User: The target is a bacterial acyl carrier protein, which carries growing chains during fatty acid synthesis. Where does my 85-residue minibinder sit on it?

Target sequence: MGLDTVELVMAVEDHFQIEIPDDIATTLDTVGLLHKFLVSQLQRRSLLPVDRARVFCELRDIICRQSGVEPEKVVPEAYFVRDLLLD

Starting binder: SLKEKENFLKEQLEKLGNLSDSELKEKRRVFMKIMDVLEEVFGKEKALSFGKDLLKDVKKNKKDSFNKNVKSFEAKIKKLVEAAQ

Here is the predicted structure of the unmutated complex.
């Protein structure tokens, strides 16, 4: 597990103001899995439906900042390690 | 051996604590070595938990503050090793 992975988890927690339990974080291998988890956690604290697309755009911006990859590579099916080359 | 891994982790923690703020590339390399061994020996969950605590201290610290915390992290390693035996 590399520094980029730890930094990504912490950046996401800080931006969205949530905690990702460490056992759950190790299972979120793809962008889509992380996005789904984020939406579910944000929905727990909101009376209104969460804007899933906006959450994804914000998540994509964080991933691009951490990894330097082009935004078009950040798709739900992308693996953080294999496809986006986070260490 | 587990004792060899414990000694390696302590050595890398002390090295990390002695690196200056201008040595960011070496700090990242040492951090990665620590994380690789933690994951190998204790699994992904414990490695992530330890790594988040360590990175918070590395990012927030002046050198002297992190040096004080190195002993705390070494104590955590000792407890993890004792639990694994």
């Amino acid at each position: 597990m590399g520094l980029d992975t730890v930094e990504l988890v912490m950046a996401v927690e800080d931006h969205f103001q949530i905690e990702i339990p460490d056992d759950i974080a190790t299972t979120l291998d793809t962008v889509g899995l992380l996005h789904k988890f984020l939406v579910s956690q944000l929905q727990r604290r909101s009376l209104l439906p969460v804007d899933r697309a906006r959450v994804f755009c914000e998540l994509r911006d964080i991933i691009c900042r951490q990894s330097g990859v082009e935004p078009e590579k950040v798709v739900p099916e992308a693996y953080f390690v294999r496809d986006l080359l986070l260490d | 051996s587990l004792k060899e891994k414990e000694n390696f982790l302590k050595e890398q923690l002390e090295k990390l604590g002695n690196l200056s703020d201008s040595e960011l590339k070496e700090k990242r390399r040492v951090f990665m070595k620590i994380m690789d061994v933690l994951e190998e020996v204790f699994g992904k969950e414990k490695a992530l938990s330890f790594g988040k605590d360590l990175l918070k201290d590395v990012k927030k610290n002046k050198k002297d503050s992190f040096n004080k915390n190195v002993k705390s992290f070494e104590a955590k390693i000792k407890k993890l090793v004792e639990a694994a035996q």

Model: The site is mostly helical, with the target's nonpolar M1, L3, V6 and M10 alongside its acidic D4, E7, E13, D22 and D23. The binder faces it with helices 2 and 3. All structures and binding effects here are computed, not measured, and may be mistaken.

User: The first step changes the binder's F to Y at position 31 and M to L at position 32. How does that look for binding?

Model: Poor; predicted binding deteriorates. On helix 2, F31 rests against the target's L3 and V6, while M32 meets its D87. The variant has no reliable placement. Tyrosine's hydroxyl may suit that nonpolar patch badly, but either substitution could be responsible.

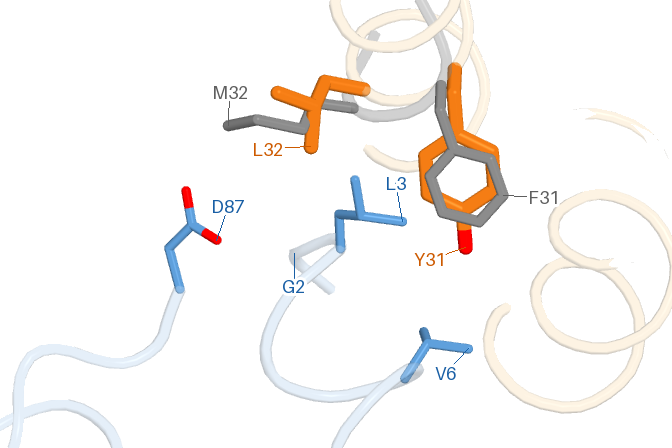
F to Y at position 31 and M to L at position 32 near target G2, L3, V6 and D87, with old side chains gray, new ones orange and target residues blue. Each close-up shows one of several predicted models, with close polar atoms joined by dashes; the text follows the consensus of the predictions, so the two can differ.

User: Label L to K at position 55 as a gain, a loss or neutral.

Model: A predicted loss. L55, on helix 3, lies against the target's L3, V6, E7 and M10. No dependable complex emerges with lysine, plausibly because burying a charge on this largely nonpolar surface is costly.

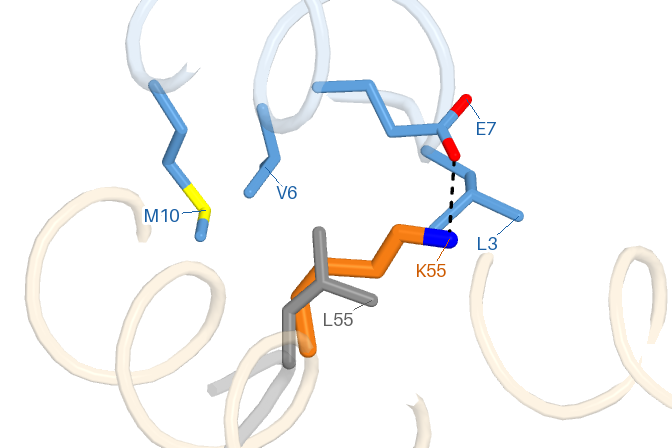
L to K at position 55, beside target L3, V6, E7 and M10.

User: What is expected from K to S at position 44 with L to F at position 55?

Model: Binding is predicted to be impaired relative to the parent sequence, the best design so far. On helix 3, K44 touches the target's T26 and L55 covers the nonpolar patch. The variant's placement is uncertain. Serine may be too short, or phenylalanine too bulky.

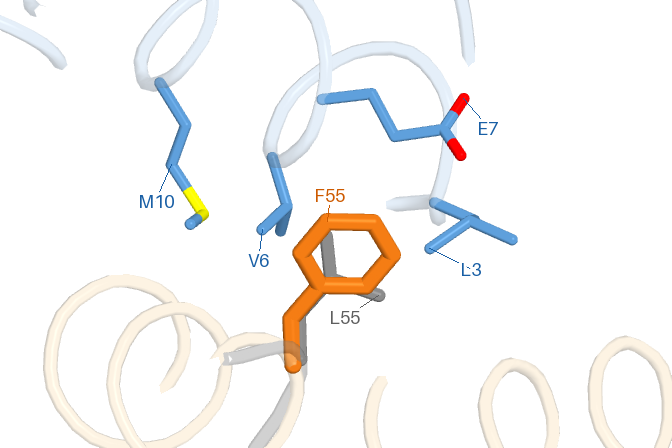
L to F at position 55, with target L3, V6, E7 and M10.

User: Does F to R at position 31 make a poorer predicted binder?

Model: Yes, a poorer one in the predictions. Arginine puts a charge where phenylalanine meets the target's L3 and V6, and no clear binding mode results. This substitution comes alone, suggesting that the position prefers a nonpolar side chain.

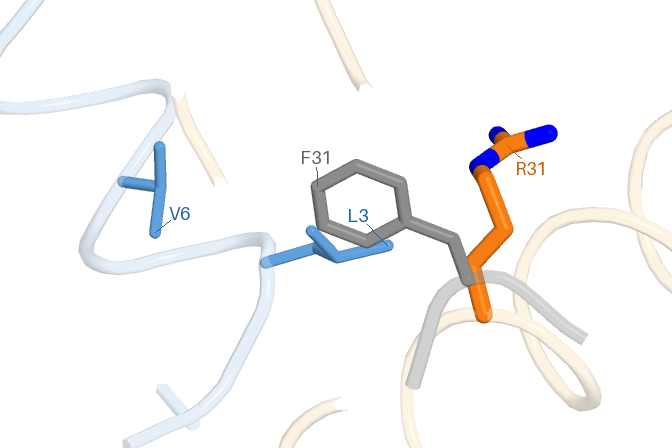
F to R at position 31, next to target L3 and V6.

User: Would E to Y at position 39 plus K to N at position 52 bind more weakly or more strongly?

Model: More weakly, by prediction. E39 on helix 2 hydrogen-bonds to the backbone of the target's M1. K52 on helix 3 forms salt bridges with target E13 and D22 and leans on V6 and M10. The variant cannot be placed reliably. Neutral asparagine cannot keep those bridges, though tyrosine may also contribute.

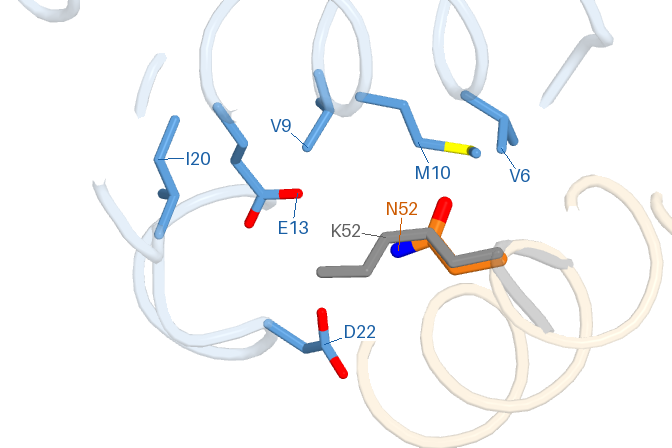
K to N at position 52, overlaid on the earlier pose near target V6, M10, E13 and D22.

User: How do D to Q at position 36 and E to Q at position 39 look?

Model: Unremarkable, with predicted binding about unchanged. On helix 2, D36 grazes the target's M1, whereas Q36 makes no lasting contact. Q39 keeps the backbone hydrogen bond and also rests against M1, so that bond apparently needs no charge. Binder M32 gains contact with target G2, while binder F31 loses target V6. The starting design remains the parent sequence.

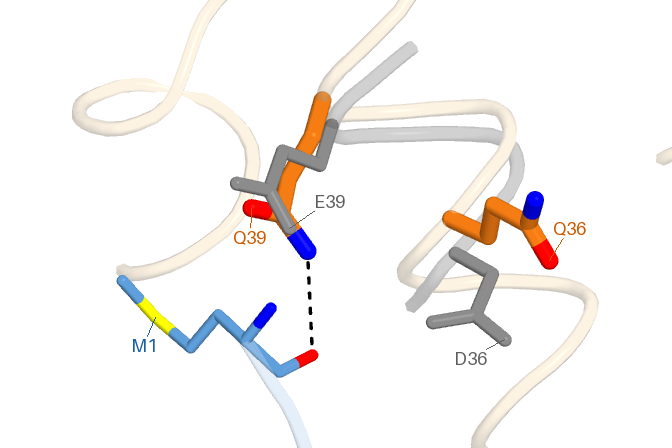
E to Q at position 39 and D to Q at position 36, with target M1.

User: Is E to Y at position 45 a gain, a loss or neutral?

Model: A computed loss. E45 on helix 3 sits against the target's D22 and D23, and the tyrosine variant finds no convincing arrangement. A large ring may fit poorly there, but the contacts do not explain why an acid does better beside two other acids.

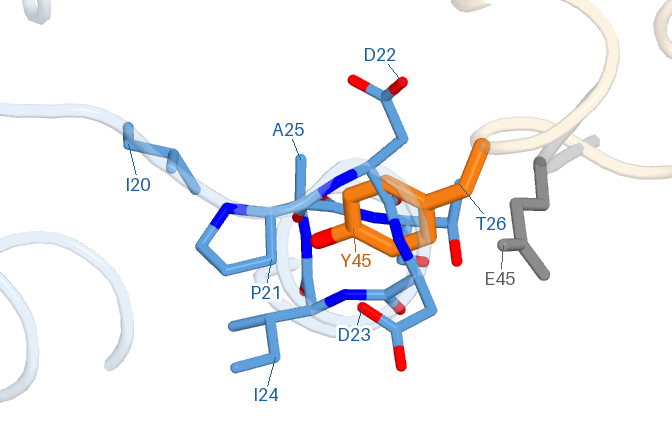
E to Y at position 45, overlaid on the earlier pose beside target I20 through T26.

User: Give the expected outcome of E to H at position 45.

Model: Binding is expected to be impaired. Histidine removes the negative charge beside the target's D22 and D23, yet leaves the binder's placement unresolved. Glutamate's shape or its support of the helix may matter more than any repulsion.

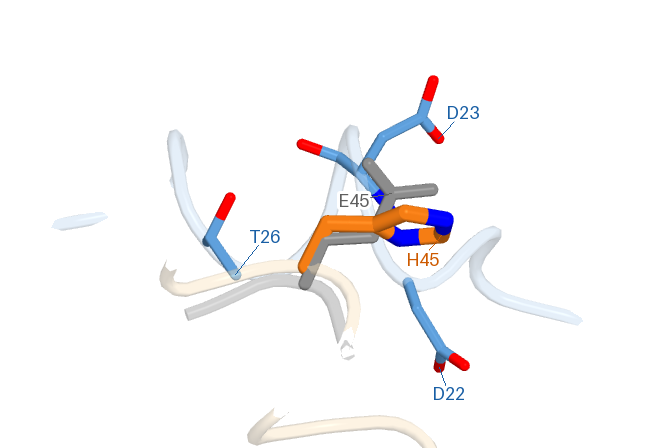
E to H at position 45, near target D22, D23 and T26.

User: With E to A at position 45 and K to I at position 52, is the binder poorer?

Model: Yes, it is modelled as poorer, with no trustworthy pose. Alanine has little reach toward the target's D22 and D23, and isoleucine cannot replace lysine's salt bridges to E13 and D22. This step does not separate the two effects.

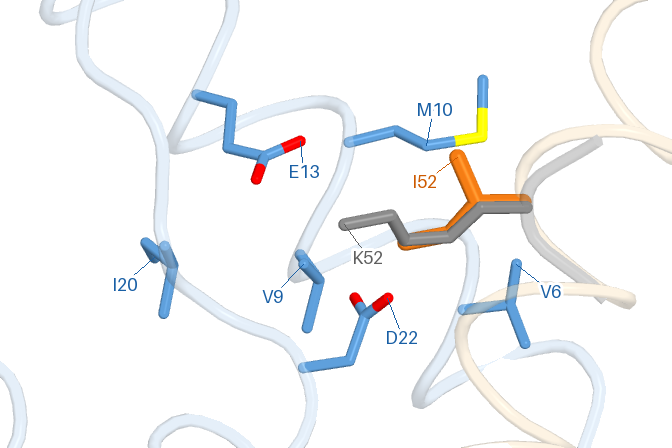
K to I at position 52, with target V6, M10, E13 and D22.

User: Would S to G at position 49 with K to E at position 56 weaken or strengthen binding?

Model: Weaken it, the prediction says. On helix 3, S49 brushes the target's D22 and K56 lies against its M10. The new contacts are uncertain. Glycine could loosen the helix, and glutamate could be repelled by the acidic target.

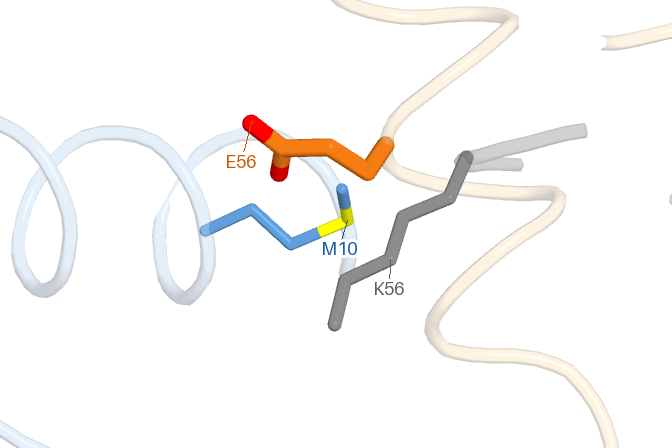
K to E at position 56, overlaid on the earlier pose beside target M10.

User: How does R to K at position 28 with L to D at position 55 look?

Model: Poor; computed binding deteriorates. R28 on helix 2 touches the target's L3 and pairs with its D4, while L55 covers the nonpolar patch. The variant has no well-defined pose. Lysine preserves the charge, so aspartate on that patch is the likelier problem, although neither substitution is tested alone.

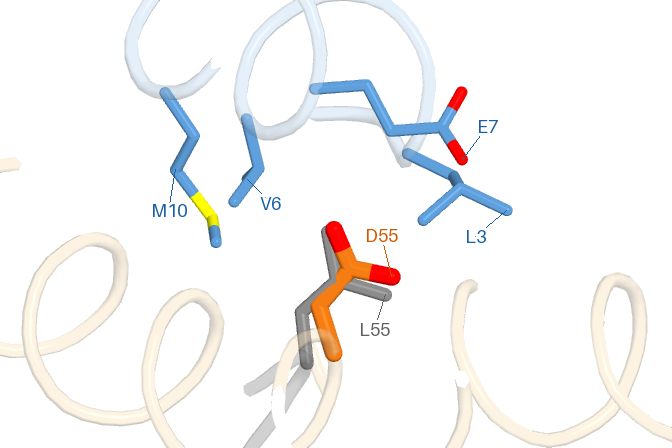
L to D at position 55, overlaid on the earlier pose near target L3, V6, E7 and M10.

User: Classify F to L at position 31 with K to R at position 56: gain, loss or neutral?

Model: A large predicted gain. L31 keeps contact with the target's L3 but not V6, and R56 only skims the target's M10, which lysine rests against. Binder M32 now reaches L3 too. Leucine may let helix 2 settle better while arginine preserves the positive charge, but the contacts hardly explain so large a change, and neither substitution can take sole credit. Both enter the parent sequence.

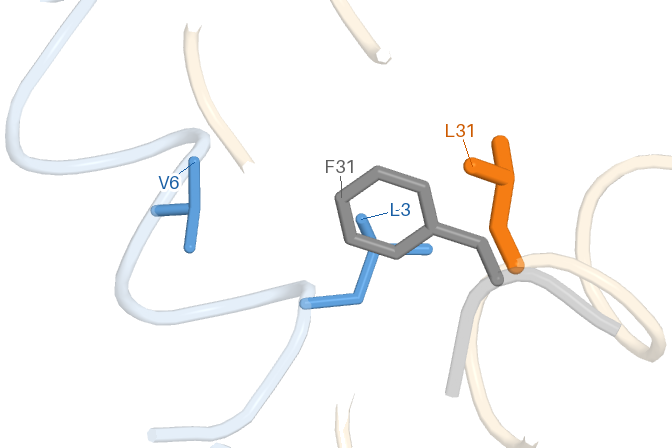
F to L at position 31, beside target L3 and V6.

User: Against that parent sequence, what is expected of K to V at position 52?

Model: Greatly impaired binding is expected. K52 here touches the target's V9 and M10 and bridges to its E13 and D22. Valine gives no reliable complex, probably because it lacks both the reach and the charge for those acids.

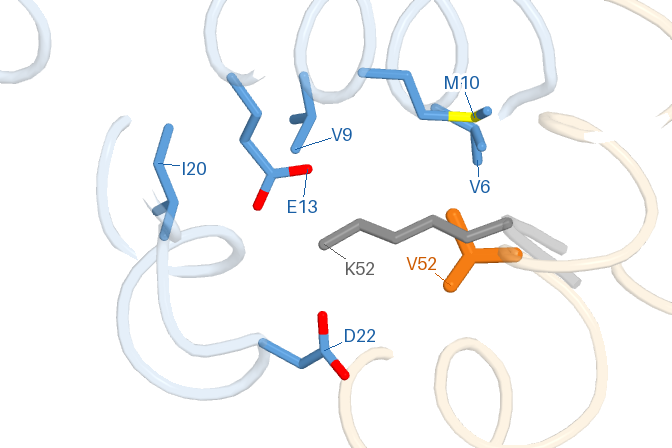
K to V at position 52, overlaid on the earlier pose near target V9, M10, E13 and D22.

User: Does R to M at position 56 give a poorer binder?

Model: Yes, a far poorer one by prediction, with no settled placement. Arginine's faint contact with the target's M10 does not account for that. Its positive charge may attract the acidic target from a distance, which methionine cannot do.

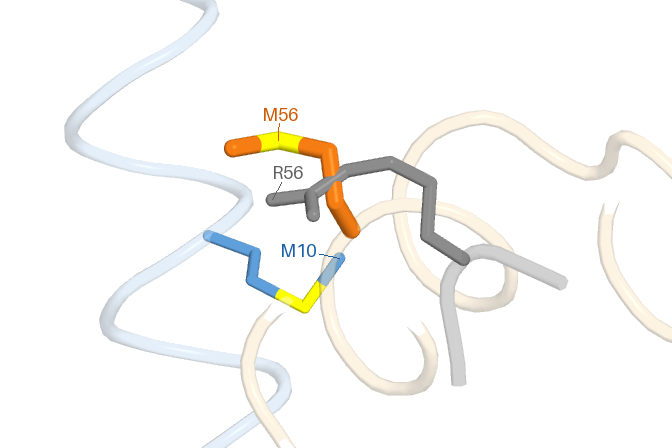
R to M at position 56, overlaid on the earlier pose with target M10.

User: Would R to E at position 56 bind more weakly or more strongly?

Model: Much more weakly, as modelled. This step reverses the charge near the target's M10, and no clear pose remains. Together with the methionine result, it suggests a preference for a basic residue here.

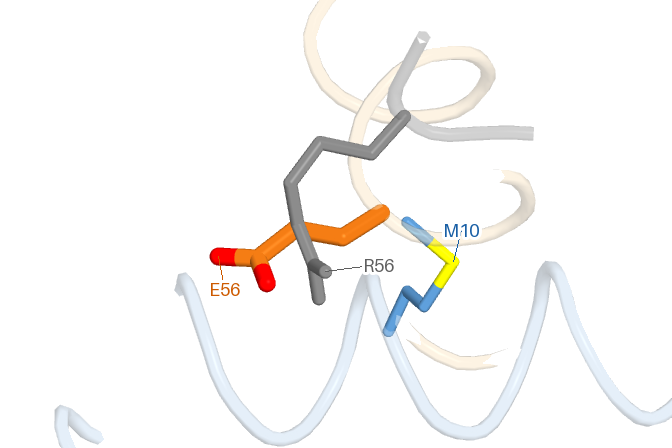
R to E at position 56, overlaid on the earlier pose near target M10.

User: How do L to F at position 48 and K to N at position 52 look?

Model: Very poor; predicted binding deteriorates sharply. L48 on helix 3 nestles against the target's M1, V6 and D22, and K52 bridges to its E13 and D22. The variant's arrangement is uncertain. Losing lysine's charge could be enough, so any crowding by phenylalanine remains conjecture.

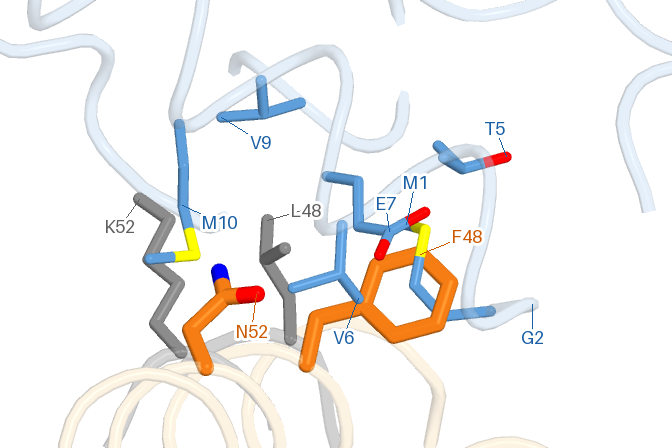
K to N at position 52 and L to F at position 48, overlaid on the earlier pose near target M1, V6, V9 and M10.

User: Label N to K at position 67 as gain, loss or neutral.

Model: A predicted gain. This position is on helix 4, and neither residue makes a persistent target contact. Elsewhere, binder K52 gains a hydrogen bond to the backbone of target I20, and a close approach of like charges between binder E45 and target D23 disappears. The benefit seems indirect, perhaps through added attraction to the acidic target. K67 joins the parent sequence.

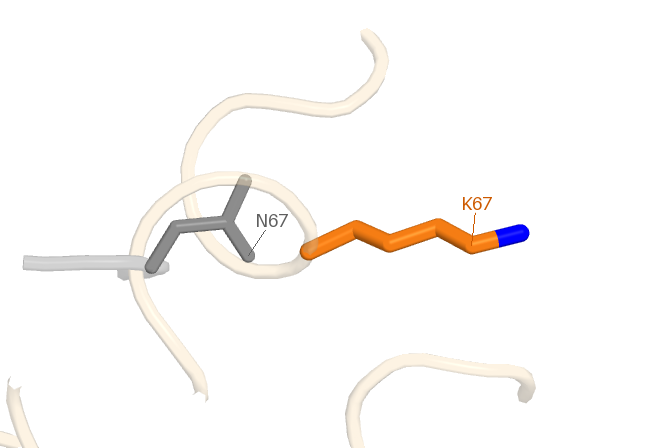
N to K at position 67, with no target residue near enough to be drawn.

User: What is the expected outcome of E to Q at position 45 with K to A at position 59?

Model: Binding is expected to be greatly impaired. E45 touches the target's D22 and D23, whereas Q45 touches D23 and T26. K59 on helix 3 forms a salt bridge with target E7, but A59 holds no contact. The lost bridge is a plausible cause, though every other variant at position 45 also fares worse.

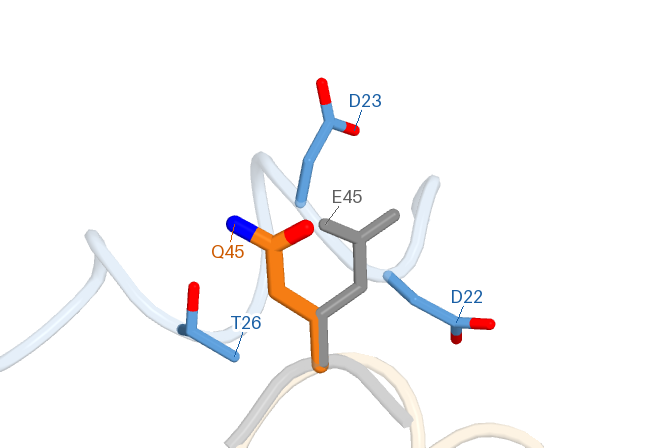
E to Q at position 45, beside target D22, D23 and T26.

User: Which design is best overall?

Model: The one carrying F to L at position 31, K to R at position 56 and N to K at position 67. It is predicted to bind far better than the start, with a confidently modelled interface.

Final binder: SLKEKENFLKEQLEKLGNLSDSELKEKRRVLMKIMDVLEEVFGKEKALSFGKDLLRDVKKNKKDSFKKNVKSFEAKIKKLVEAAQ

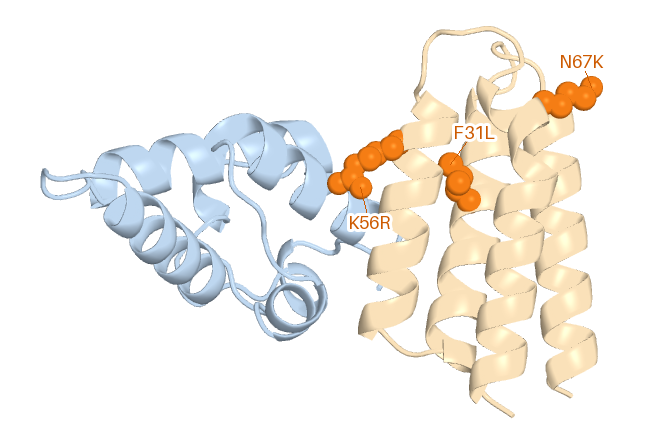
The whole final complex, with the target pale blue, the binder pale orange and side chains that differ from the start as orange spheres.

User: What does this target want from a binder?

Model: The predictions favor a nonpolar center bordered by positive charge. The binder's L31, M32 and M35 gather on target L3, while its L48 and L55 between them cover target M1, L3, V6 and M10. Around these, long basic side chains meet the target's acids: R28 pairs with D4 and E7, K52 with E13 and D22, and K59 with E7. Positive charge also appears useful at binder positions 56 and 67, despite little direct contact.

At the edges, binder K44 rests on target T26, either glutamate or glutamine at position 39 bonds to the target's backbone, and glutamate remains preferred at position 45. The predictions argue against charge at positions 31 and 55, rings at position 45, and removing the positive charge at positions 52 and 56. Aromatic residues at positions 48 and 55 and alanine at position 59 also look unfavorable, though that evidence comes only from paired substitutions.